Mutating a minibinder against neurotrophin-3

The target was neurotrophin-3: MDTDLLRQQRRYNSPRVLLSDNTPLEPPHRGEYSVCDSESLWVTDKSSAIDIRGHQVTVLGEIKTGNSPVKQYFYETRCKEAKPVKNGCRGIDDKHWNSQCKTSQTYVRALTSENNKLVGWRWIRIDTSCVCALSRKIGRT

The starting binder had this sequence: QEREFKPEDIFPPGMEYPDGGKMLELMNLIVAKNDDPDEYLVAAVIRYEDKDGNTSLEPFFFLVKRNGDDWIITPLPMPPEEARRLLEAARQ

Folding the sequences together gives this model.
């Protein structure tokens, strides 16, 4: 693995976004609008998650592996609870489309336990984006 | 000046987890510095042993940030192609 992938991943997980916490996103450039409103946050107290097999696992918030404790935080992005517009996603022709902003998930390898015993690295779901899901109101089955 | 991150600061040899699992070997380690001097990007494969003695090669990718006397890790998504390459390199 080369360093370019690592640098690209750094953008996804900048601690500086956490310091901005609940501040709303900056408005888009003139003439561009997001179809869904999202928020990003550092999750510092995640205690449970769903693994890749759909099982609930315990997330370890602190790992005591040496003289210095290691904390496990997550950076997540989800849809805001408030809809961008009354009828779903912003900018969608609601005569022909149902639209809904949906939080999508990704997997990360995290240190977890099952029933407070089976500690291990497991793929768990975290919220990663807010996307507009469309379905047609007419014409298709 | 503060010393740079070394993998041994977080993953000492023979590290044990609370449930008896342990990291047997840290393989194929890549540590990259970014613009923030307190942050490191880490990709690695570990040879892990669970408490029952079963072993596996486990890829991981995370951000490490200094936080006073502590370190913070943040697991990151790993693209499937890069995970495959990392695991292949570790098997050699």
């Amino acid at each position: 693995m080369d360093t370019d992938l690592l640098r690209q991943q750094r953008r996804y997980n900048s601690p500086r976004v956490l310091l901005s916490d609940n501040t709303p996103l900056e408005p888009p450039h003139r003439g561009e609008y997001s179809v869904c409103d999202s928020e990003s946050l550092w999750v510092t107290d995640k205690s449970s998650a769903i693994d890749i097999r759909g099982h609930q696992v315990t997330v370890l918030g602190e790992i005591k592996t040496g003289n210095s404790p290691v904390k496990q935080y997550f950076y997540e992005t989800r849809c805001k609870e408030a809809k961008p517009v009354k009828n779903g996603c912003r900018g969608i022709d609601d005569k022909h489309w149902n639209s809904q902003c949906k939080t999508s998930q990704t997997y990360v390898r995290a240190l977890t336990s099952e029933n407070n015993k089976l500690v291990g690295w497991r793929w768990i779901r975290i919220d990663t984006s807010c996307v507009c899901a469309l379905s047609r109101k007419i014409g298709r089955t | 000046q503060e010393r740079e991150f070394k993998p041994e600061d977080i993953f000492p040899p023979g590290m044990e987890y609370p449930d008896g699992g342990k990291m047997l070997e840290l393989m194929n380690l890549i540590v990259a510095k970014n613009d923030d001097p307190d942050e490191y990007l880490v990709a690695a494969v570990i040879r892990y042993e669970d408490k029952d003695g079963n072993t596996s090669l486990e890829p991981f990718f995370f951000l490490v940030k200094r936080n006073g006397d502590d370190w913070i890790i943040t697991p990151l998504p790993m693209p499937p192609e890069e995970a495959r390459r990392l695991l292949e390199a570790a098997r050699q």

All structures and binding outcomes described here were predicted by computation, and none was measured.

The first candidate carried the binder mutations Y17W and P75Y. Y17, in a loop, had touched the target's L111 and V119 and hydrogen-bonded to its W121, while P75, in a strand, had nestled against its Q72, F74, V108 and A110. The predicted effect was strongly unfavorable for binding. The binder could no longer be placed reliably. Both new side chains were larger, so crowding was one possible cause.

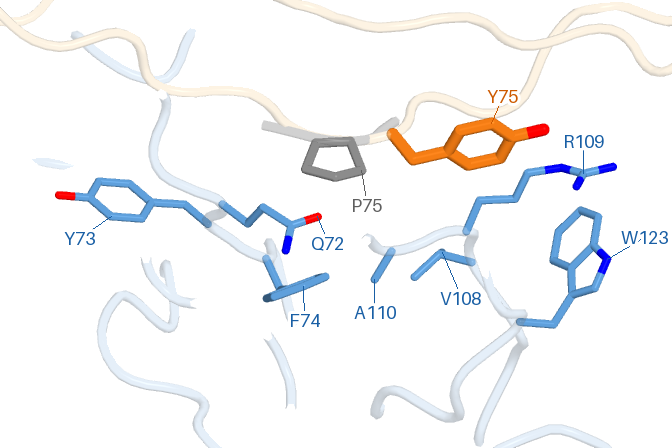
P75Y near the target's Q72, F74, V108 and A110, with the old side chain gray, the new one orange and target residues blue. The close-ups each come from a single predicted structure, whose polar contacts are dashed; only those that persist from model to model count as bonds in the text.

The second candidate combined L41W, E58Y and P77A. L41 had rested on the target's L6 and R10, E58 had formed a salt bridge with its R109, and P77 had met its T106 and V108. Computed binding strength shrank relative to the starting design. The binder shifted, W41 reached the target's Q9 and P15 instead, Y58 touched R109 without a charge to pair with it, and A77 only grazed the surface. Any of these changes could have contributed.

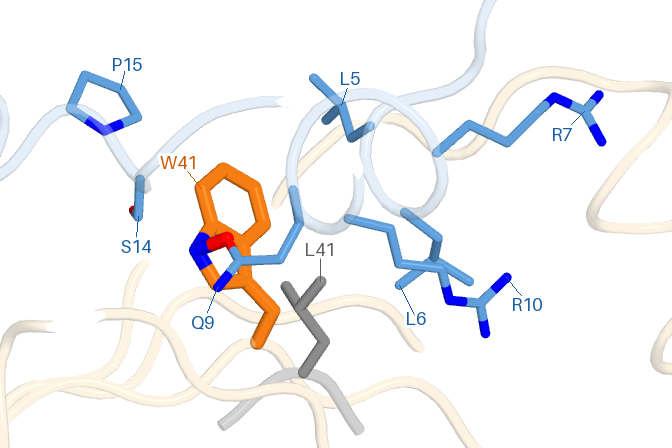
L41W beside the target's L6, Q9, R10 and P15.

Next came L41A, K51L and L76I. Besides L41's contacts with the target's L6 and R10, the loop residue K51 had brushed its L118, and L76 had touched its N13. Predicted binding seemed weaker than for the starting design. The smaller A41 reached only L6, L51 made no lasting contact, and I76 skimmed the target's V108. The binder shifted again and its Y17 lost the hydrogen bond to W121, so the cost may have arisen away from the mutations.

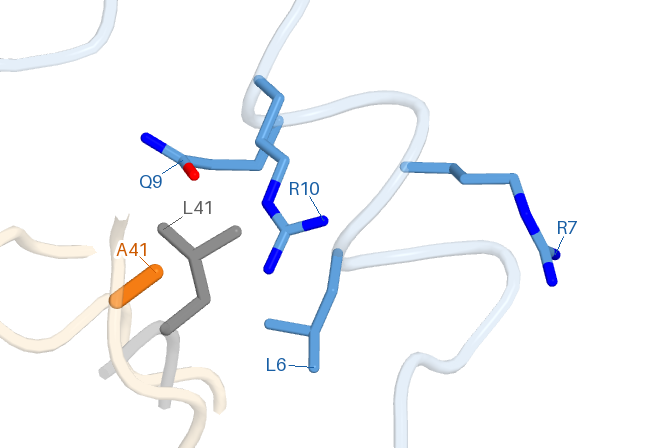
L41A with the target's L6 and R10.

The fourth candidate introduced D70G, W71F and P79S. D70 had touched the target's P69 and formed a salt bridge with its K71, W71 had made backbone hydrogen bonds to both, and P79 had stood clear. It would seem from the prediction that these mutations left affinity higher, and this became the best design so far. F71 kept the backbone bonds, G70 gave up the salt bridge, and S79 remained uninvolved. The binder's R3 gained a hydrogen bond to the target's S68. Glycine's flexibility may have helped the strand settle, although no mutation was tested alone.

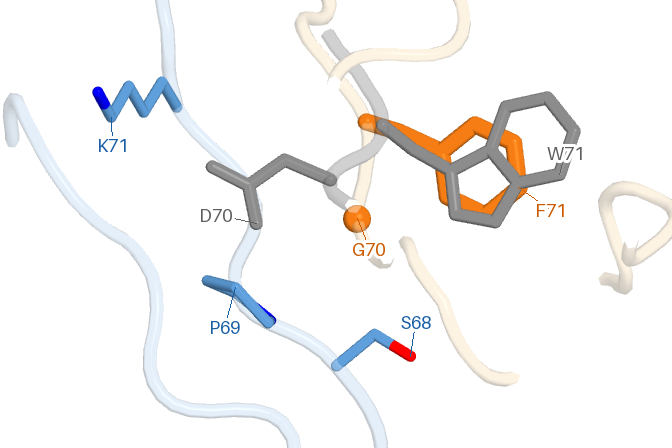
W71F and D70G alongside the target's S68, P69 and K71.

N34L and A83M were added to that design. The loop residue N34 had touched and hydrogen-bonded to the target's R10, whereas A83, in the helix, had no regular partner. The variant was predicted to bind more avidly than the best design so far, and both mutations were kept. L34 lay against R10, and the longer M83 reached the target's W123. Added nonpolar contact may have outweighed the lost hydrogen bond.

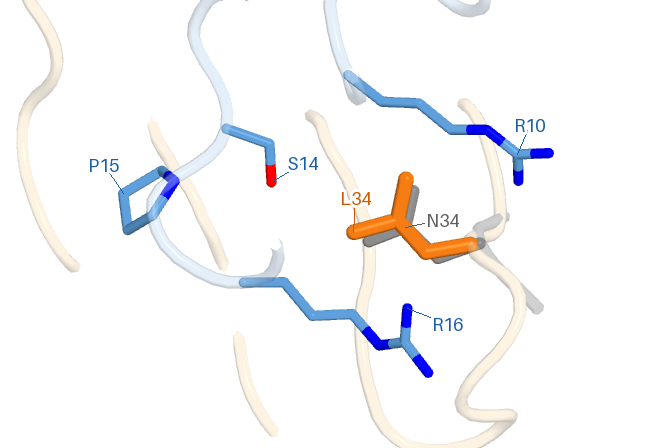
N34L next to the target's R10.

The sixth candidate carried D19E and P75D. D19 had only brushed the target's L118, while P75 had sat among its Q72, F74, V108, R109 and A110. With these installed, the binder was expected to be far inferior, and no dependable complex emerged. Burying a carboxylate in a largely nonpolar site is costly. Together with the tyrosine tried earlier, this suggested that the site suited compact proline, though both replacements had come with another mutation.

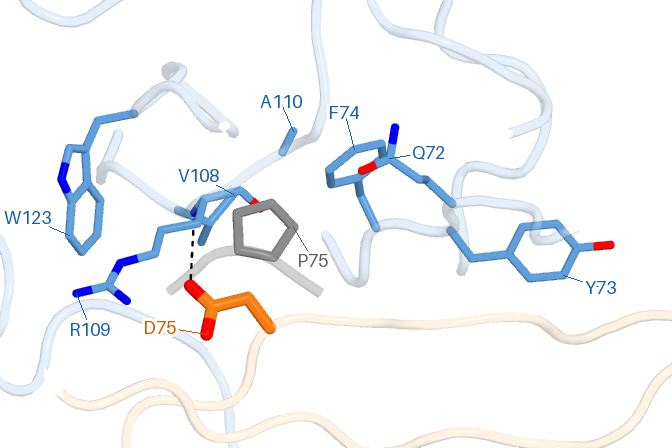
P75D among the target's Q72, F74, V108, R109 and A110.

F11E and L63Y followed. The loop residue F11 had leaned on the target's W121, and the strand residue L63 on its P15. The computed effect on binding was severely unfavorable, with no trustworthy placement of the binder. Glutamate was presumably a poor substitute for a ring beside tryptophan, but tyrosine's polar hydroxyl could also have interfered.

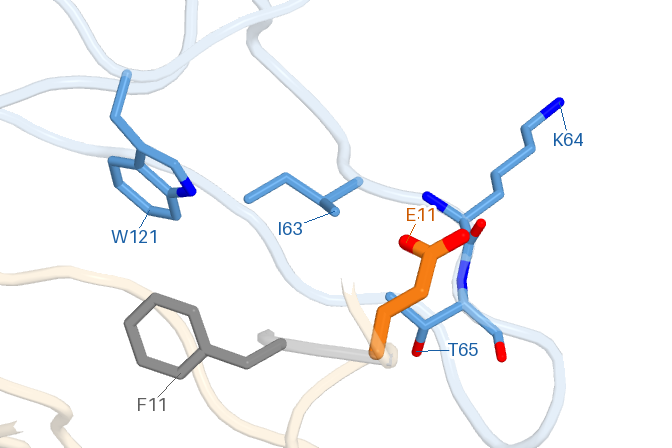
F11E laid onto the earlier design's pose, near the target's I63, T65 and W121.

The eighth candidate combined F11Y, L41I and G70N. F11 had touched the target's W121, L41 its L6 and R10, and G70 had grazed its S68 and P69. Predicted binding strength fell below that of the best design so far. I41 and N70 kept their predecessors' contacts, but Y11 left W121, and the binder's F71 lost its backbone bond to P69. Position 11 may have needed a wholly nonpolar ring, or position 70 the freedom of glycine.

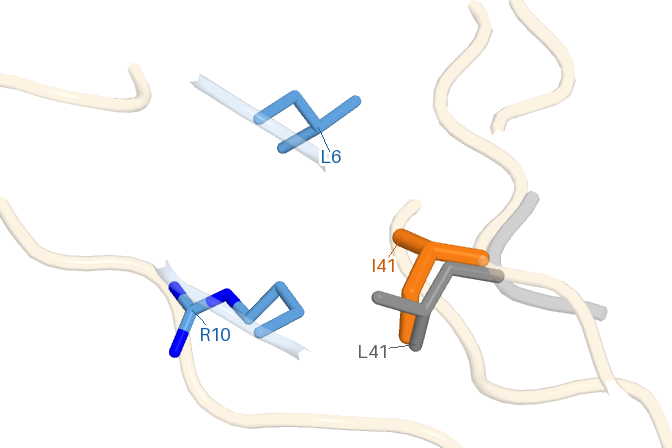
L41I against the target's L6 and R10.

The next candidate exchanged two residues within one strand, through F61L and L63F. F61 had contacted the target's L6, and L63 its P15. Modelled binding seemed stronger than for the best design so far, which this candidate replaced. L61 met the target's R10, and F63 reached a hydrophobic patch formed by its L18, L19 and W42, a plausible source of the gain. R10 also acquired a salt bridge with the binder's E82 and a hydrogen bond to the backbone of P77. The retained L34 and M83 lost their target contacts.

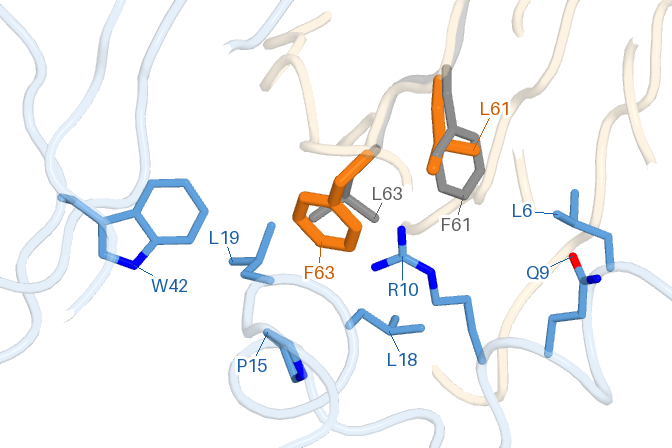
L63F and F61L with the target's L6, R10, P15, L18, L19 and W42.

The tenth candidate carried F60Y and P80E. F60 had lain against the target's R109 and W121, while P80, in the helix, had been free of the target. These mutations appeared to leave predicted affinity where it was, and they were not kept. Y60 preserved the ring's contacts and E80 found no partner, so the interface chemistry changed little.

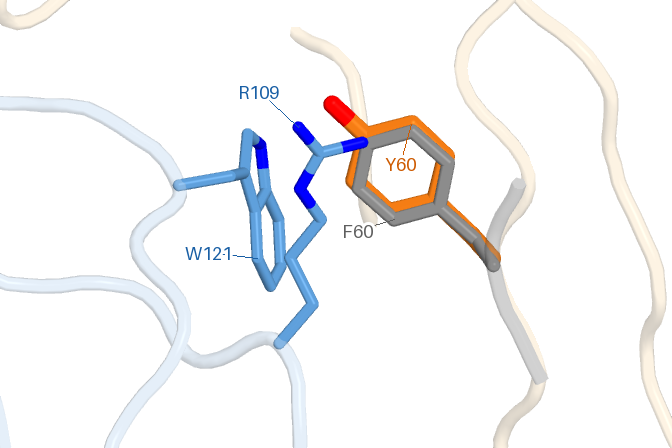
F60Y beside the target's R109 and W121.

F60Y was then paired with K65R. Unlike F60, with its contacts to the target's R109 and W121, K65 had not engaged the target. This variant was predicted to bind less avidly than the best design so far. Y60 added a hydrogen bond to R109, R65 stayed unengaged, and the binder's P12 lost the target's I63. Since F60Y had just been tolerated, K65R or the combination came under suspicion, but the contacts gave no clear explanation.

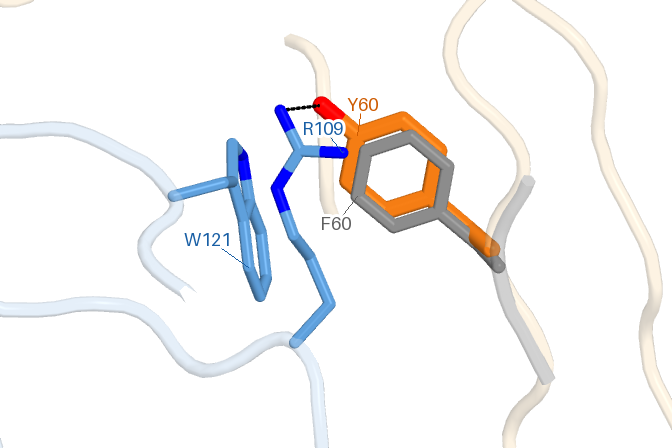
F60Y, from the candidate with K65R, near the target's R109 and W121.

The twelfth candidate joined L41N to P80E. L41 had spanned the target's L6 and R10, and P80 had touched nothing on it. With these installed, the binder was expected to be about equivalent, and the best design so far stood. N41 retained only R10, but the binder's A32 picked up L6, perhaps compensating. Leucine was thus apparently dispensable here, which cautioned against blaming position 41 alone for the earlier declines.

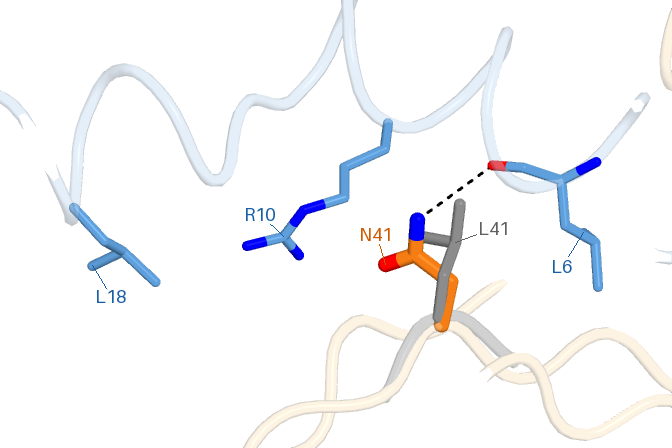
L41N with the target's L6, R10 and L18.

I10K, G70V and I72M came next. I10 had rested on the target's W121, G70 had skimmed its S68 and P69, and I72 had touched its Y73. The predicted effect was highly unfavorable for binding. K10 came away from W121, although V70 now pressed against P69 and K71, and M72 kept Y73. Placing a charge at a nonpolar contact was a likely cost, and branched valine may have strained a backbone that suited glycine.

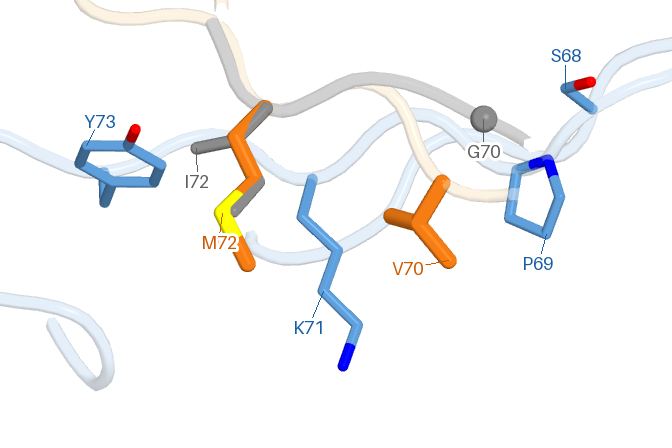
I72M and G70V along the target's S68, P69, K71 and Y73.

The fourteenth candidate carried N67D and P80E. N67 had made glancing contact with the target's K71, and P80 had lain outside the interface. Computed binding strength persisted at about the same level, and neither mutation was adopted. D67 formed a salt bridge with K71, while E80 again had no partner. Such a charge pair may only just repay the cost of shedding water.

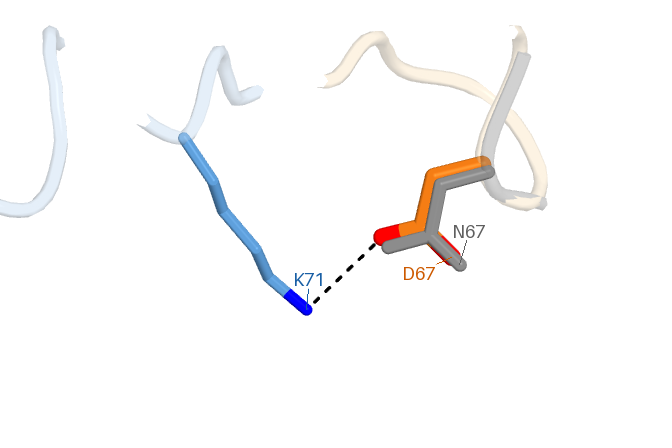
N67D facing the target's K71.

I73V was tried with R85T. I73 had contacted the target's I63, V70, Q72 and W121 and formed backbone hydrogen bonds with its K71 and Y73, while R85 had touched its M1. Predicted binding seemed level with the best design so far, which was retained. V73 kept the backbone bonds and V70, and T85 still met M1. Strand pairing with a smaller nonpolar side chain was apparently enough.

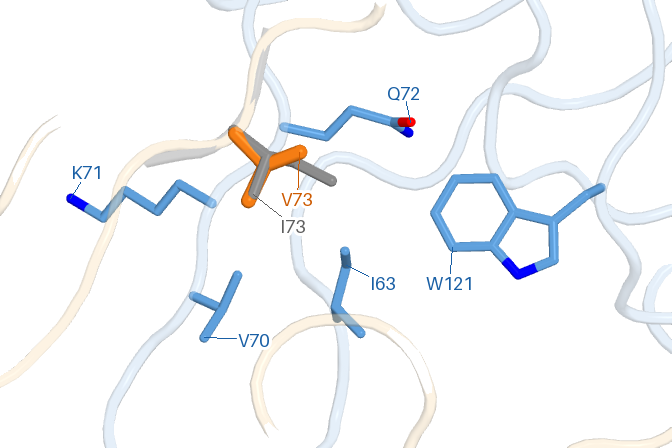
I73V near the target's I63, V70, K71, Q72 and W121.

The sixteenth candidate introduced A32T and A43H. These alanines had touched the target's R7 and L6, respectively. The computation left affinity roughly where it was, and the mutations were dropped. Neither new residue held a contact, and the binder's I30 lost the target's M1 and T3. These contacts near the target's N-terminus therefore seemed to contribute little.

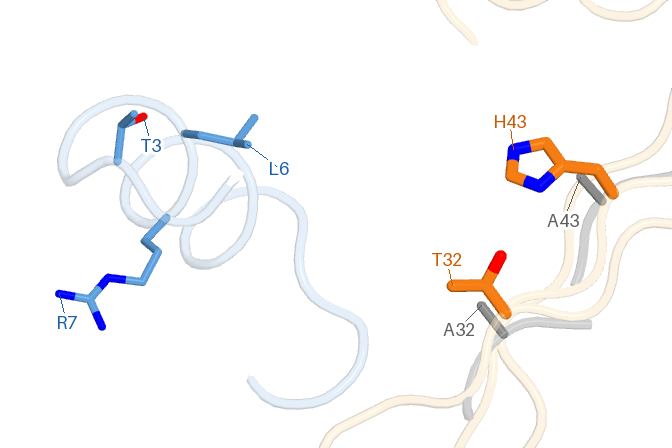
A32T and A43H near the target's T3, L6 and R7.

F60W and F62Y were tested together. Both phenylalanines had lain against the target's W121, and F60 had also met its R109. The variant was predicted to bind far less avidly than the best design so far. Both new rings still touched W121, but W60 lost R109. Extra bulk or polarity may have disturbed a close fit, though the contacts hardly accounted for so large a decline.

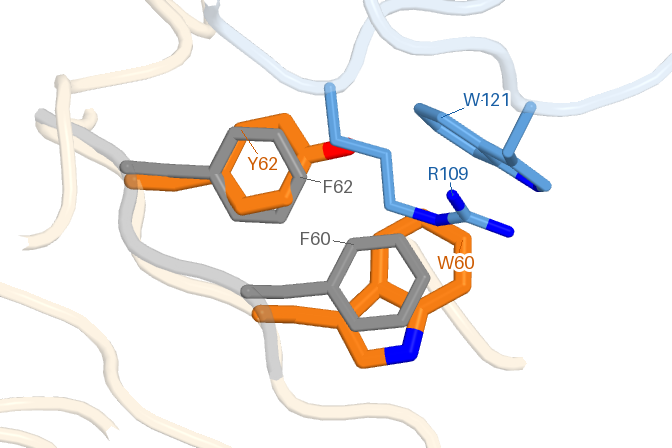
F62Y and F60W with the target's R109 and W121.

The eighteenth candidate combined F62T, F63I and I73N. F62 had touched the target's W121, F63 its L18, L19 and W42, and the side chain of I73 its I63, V70, Q72 and W121. With these installed, the binder was expected to be greatly inferior. T62 lost contact, and I63 of the binder reached only the target's P15. N73 kept the backbone bonds and hydrogen-bonded to Q72, but gave up the nonpolar contacts. The combined loss of hydrophobic surface was the probable cause.

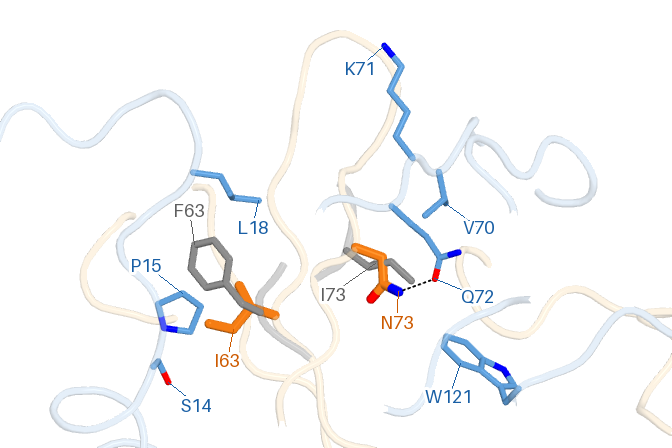
I73N and F63I near the target's P15, L18, V70, Q72 and W121.

The best design overall was the ninth candidate, carrying N34L, F61L, L63F, D70G, W71F, P79S and A83M. It formed a confidently modelled complex and was predicted to bind far better than the starting design.

Its sequence was: QEREFKPEDIFPPGMEYPDGGKMLELMNLIVAKLDDPDEYLVAAVIRYEDKDGNTSLEPFLFFVKRNGDGFIITPLPMSPEEMRRLLEAARQ

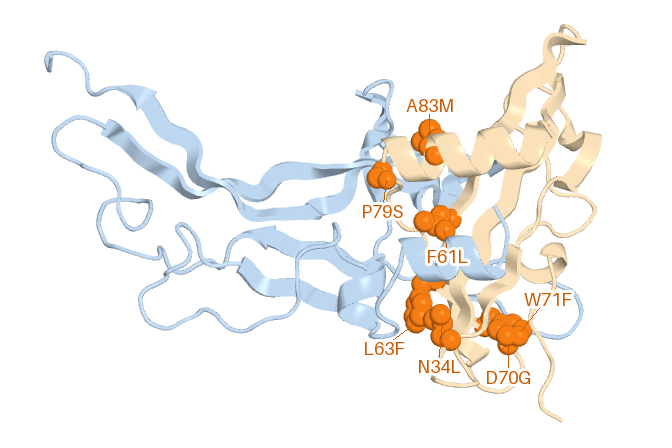
The whole final complex, with the target pale blue, the binder pale orange and side chains that differ from the start shown as orange spheres.

The predictions favored a binder that paired its backbone at positions 71 and 73 with the target's P69, K71 and Y73, with glycine at 70, a branched nonpolar residue at 73 and proline at 75. They favored nonpolar side chains around the target's W121, supplied by I10, F11, F60 and F62, and phenylalanine at 63 to reach its L18, L19 and W42. The binder's E58 and E82 offered acidic partners for the target's R109 and R10, although an added salt bridge to its K71 brought no predicted gain. Binder positions 32, 43, 80 and 85 appeared tolerant. The mutations to avoid, judged only in combination, were charges at 10, 11 or 75, bulky replacements at 75, tryptophan at 60, and smaller or more polar residues at 62 and 63.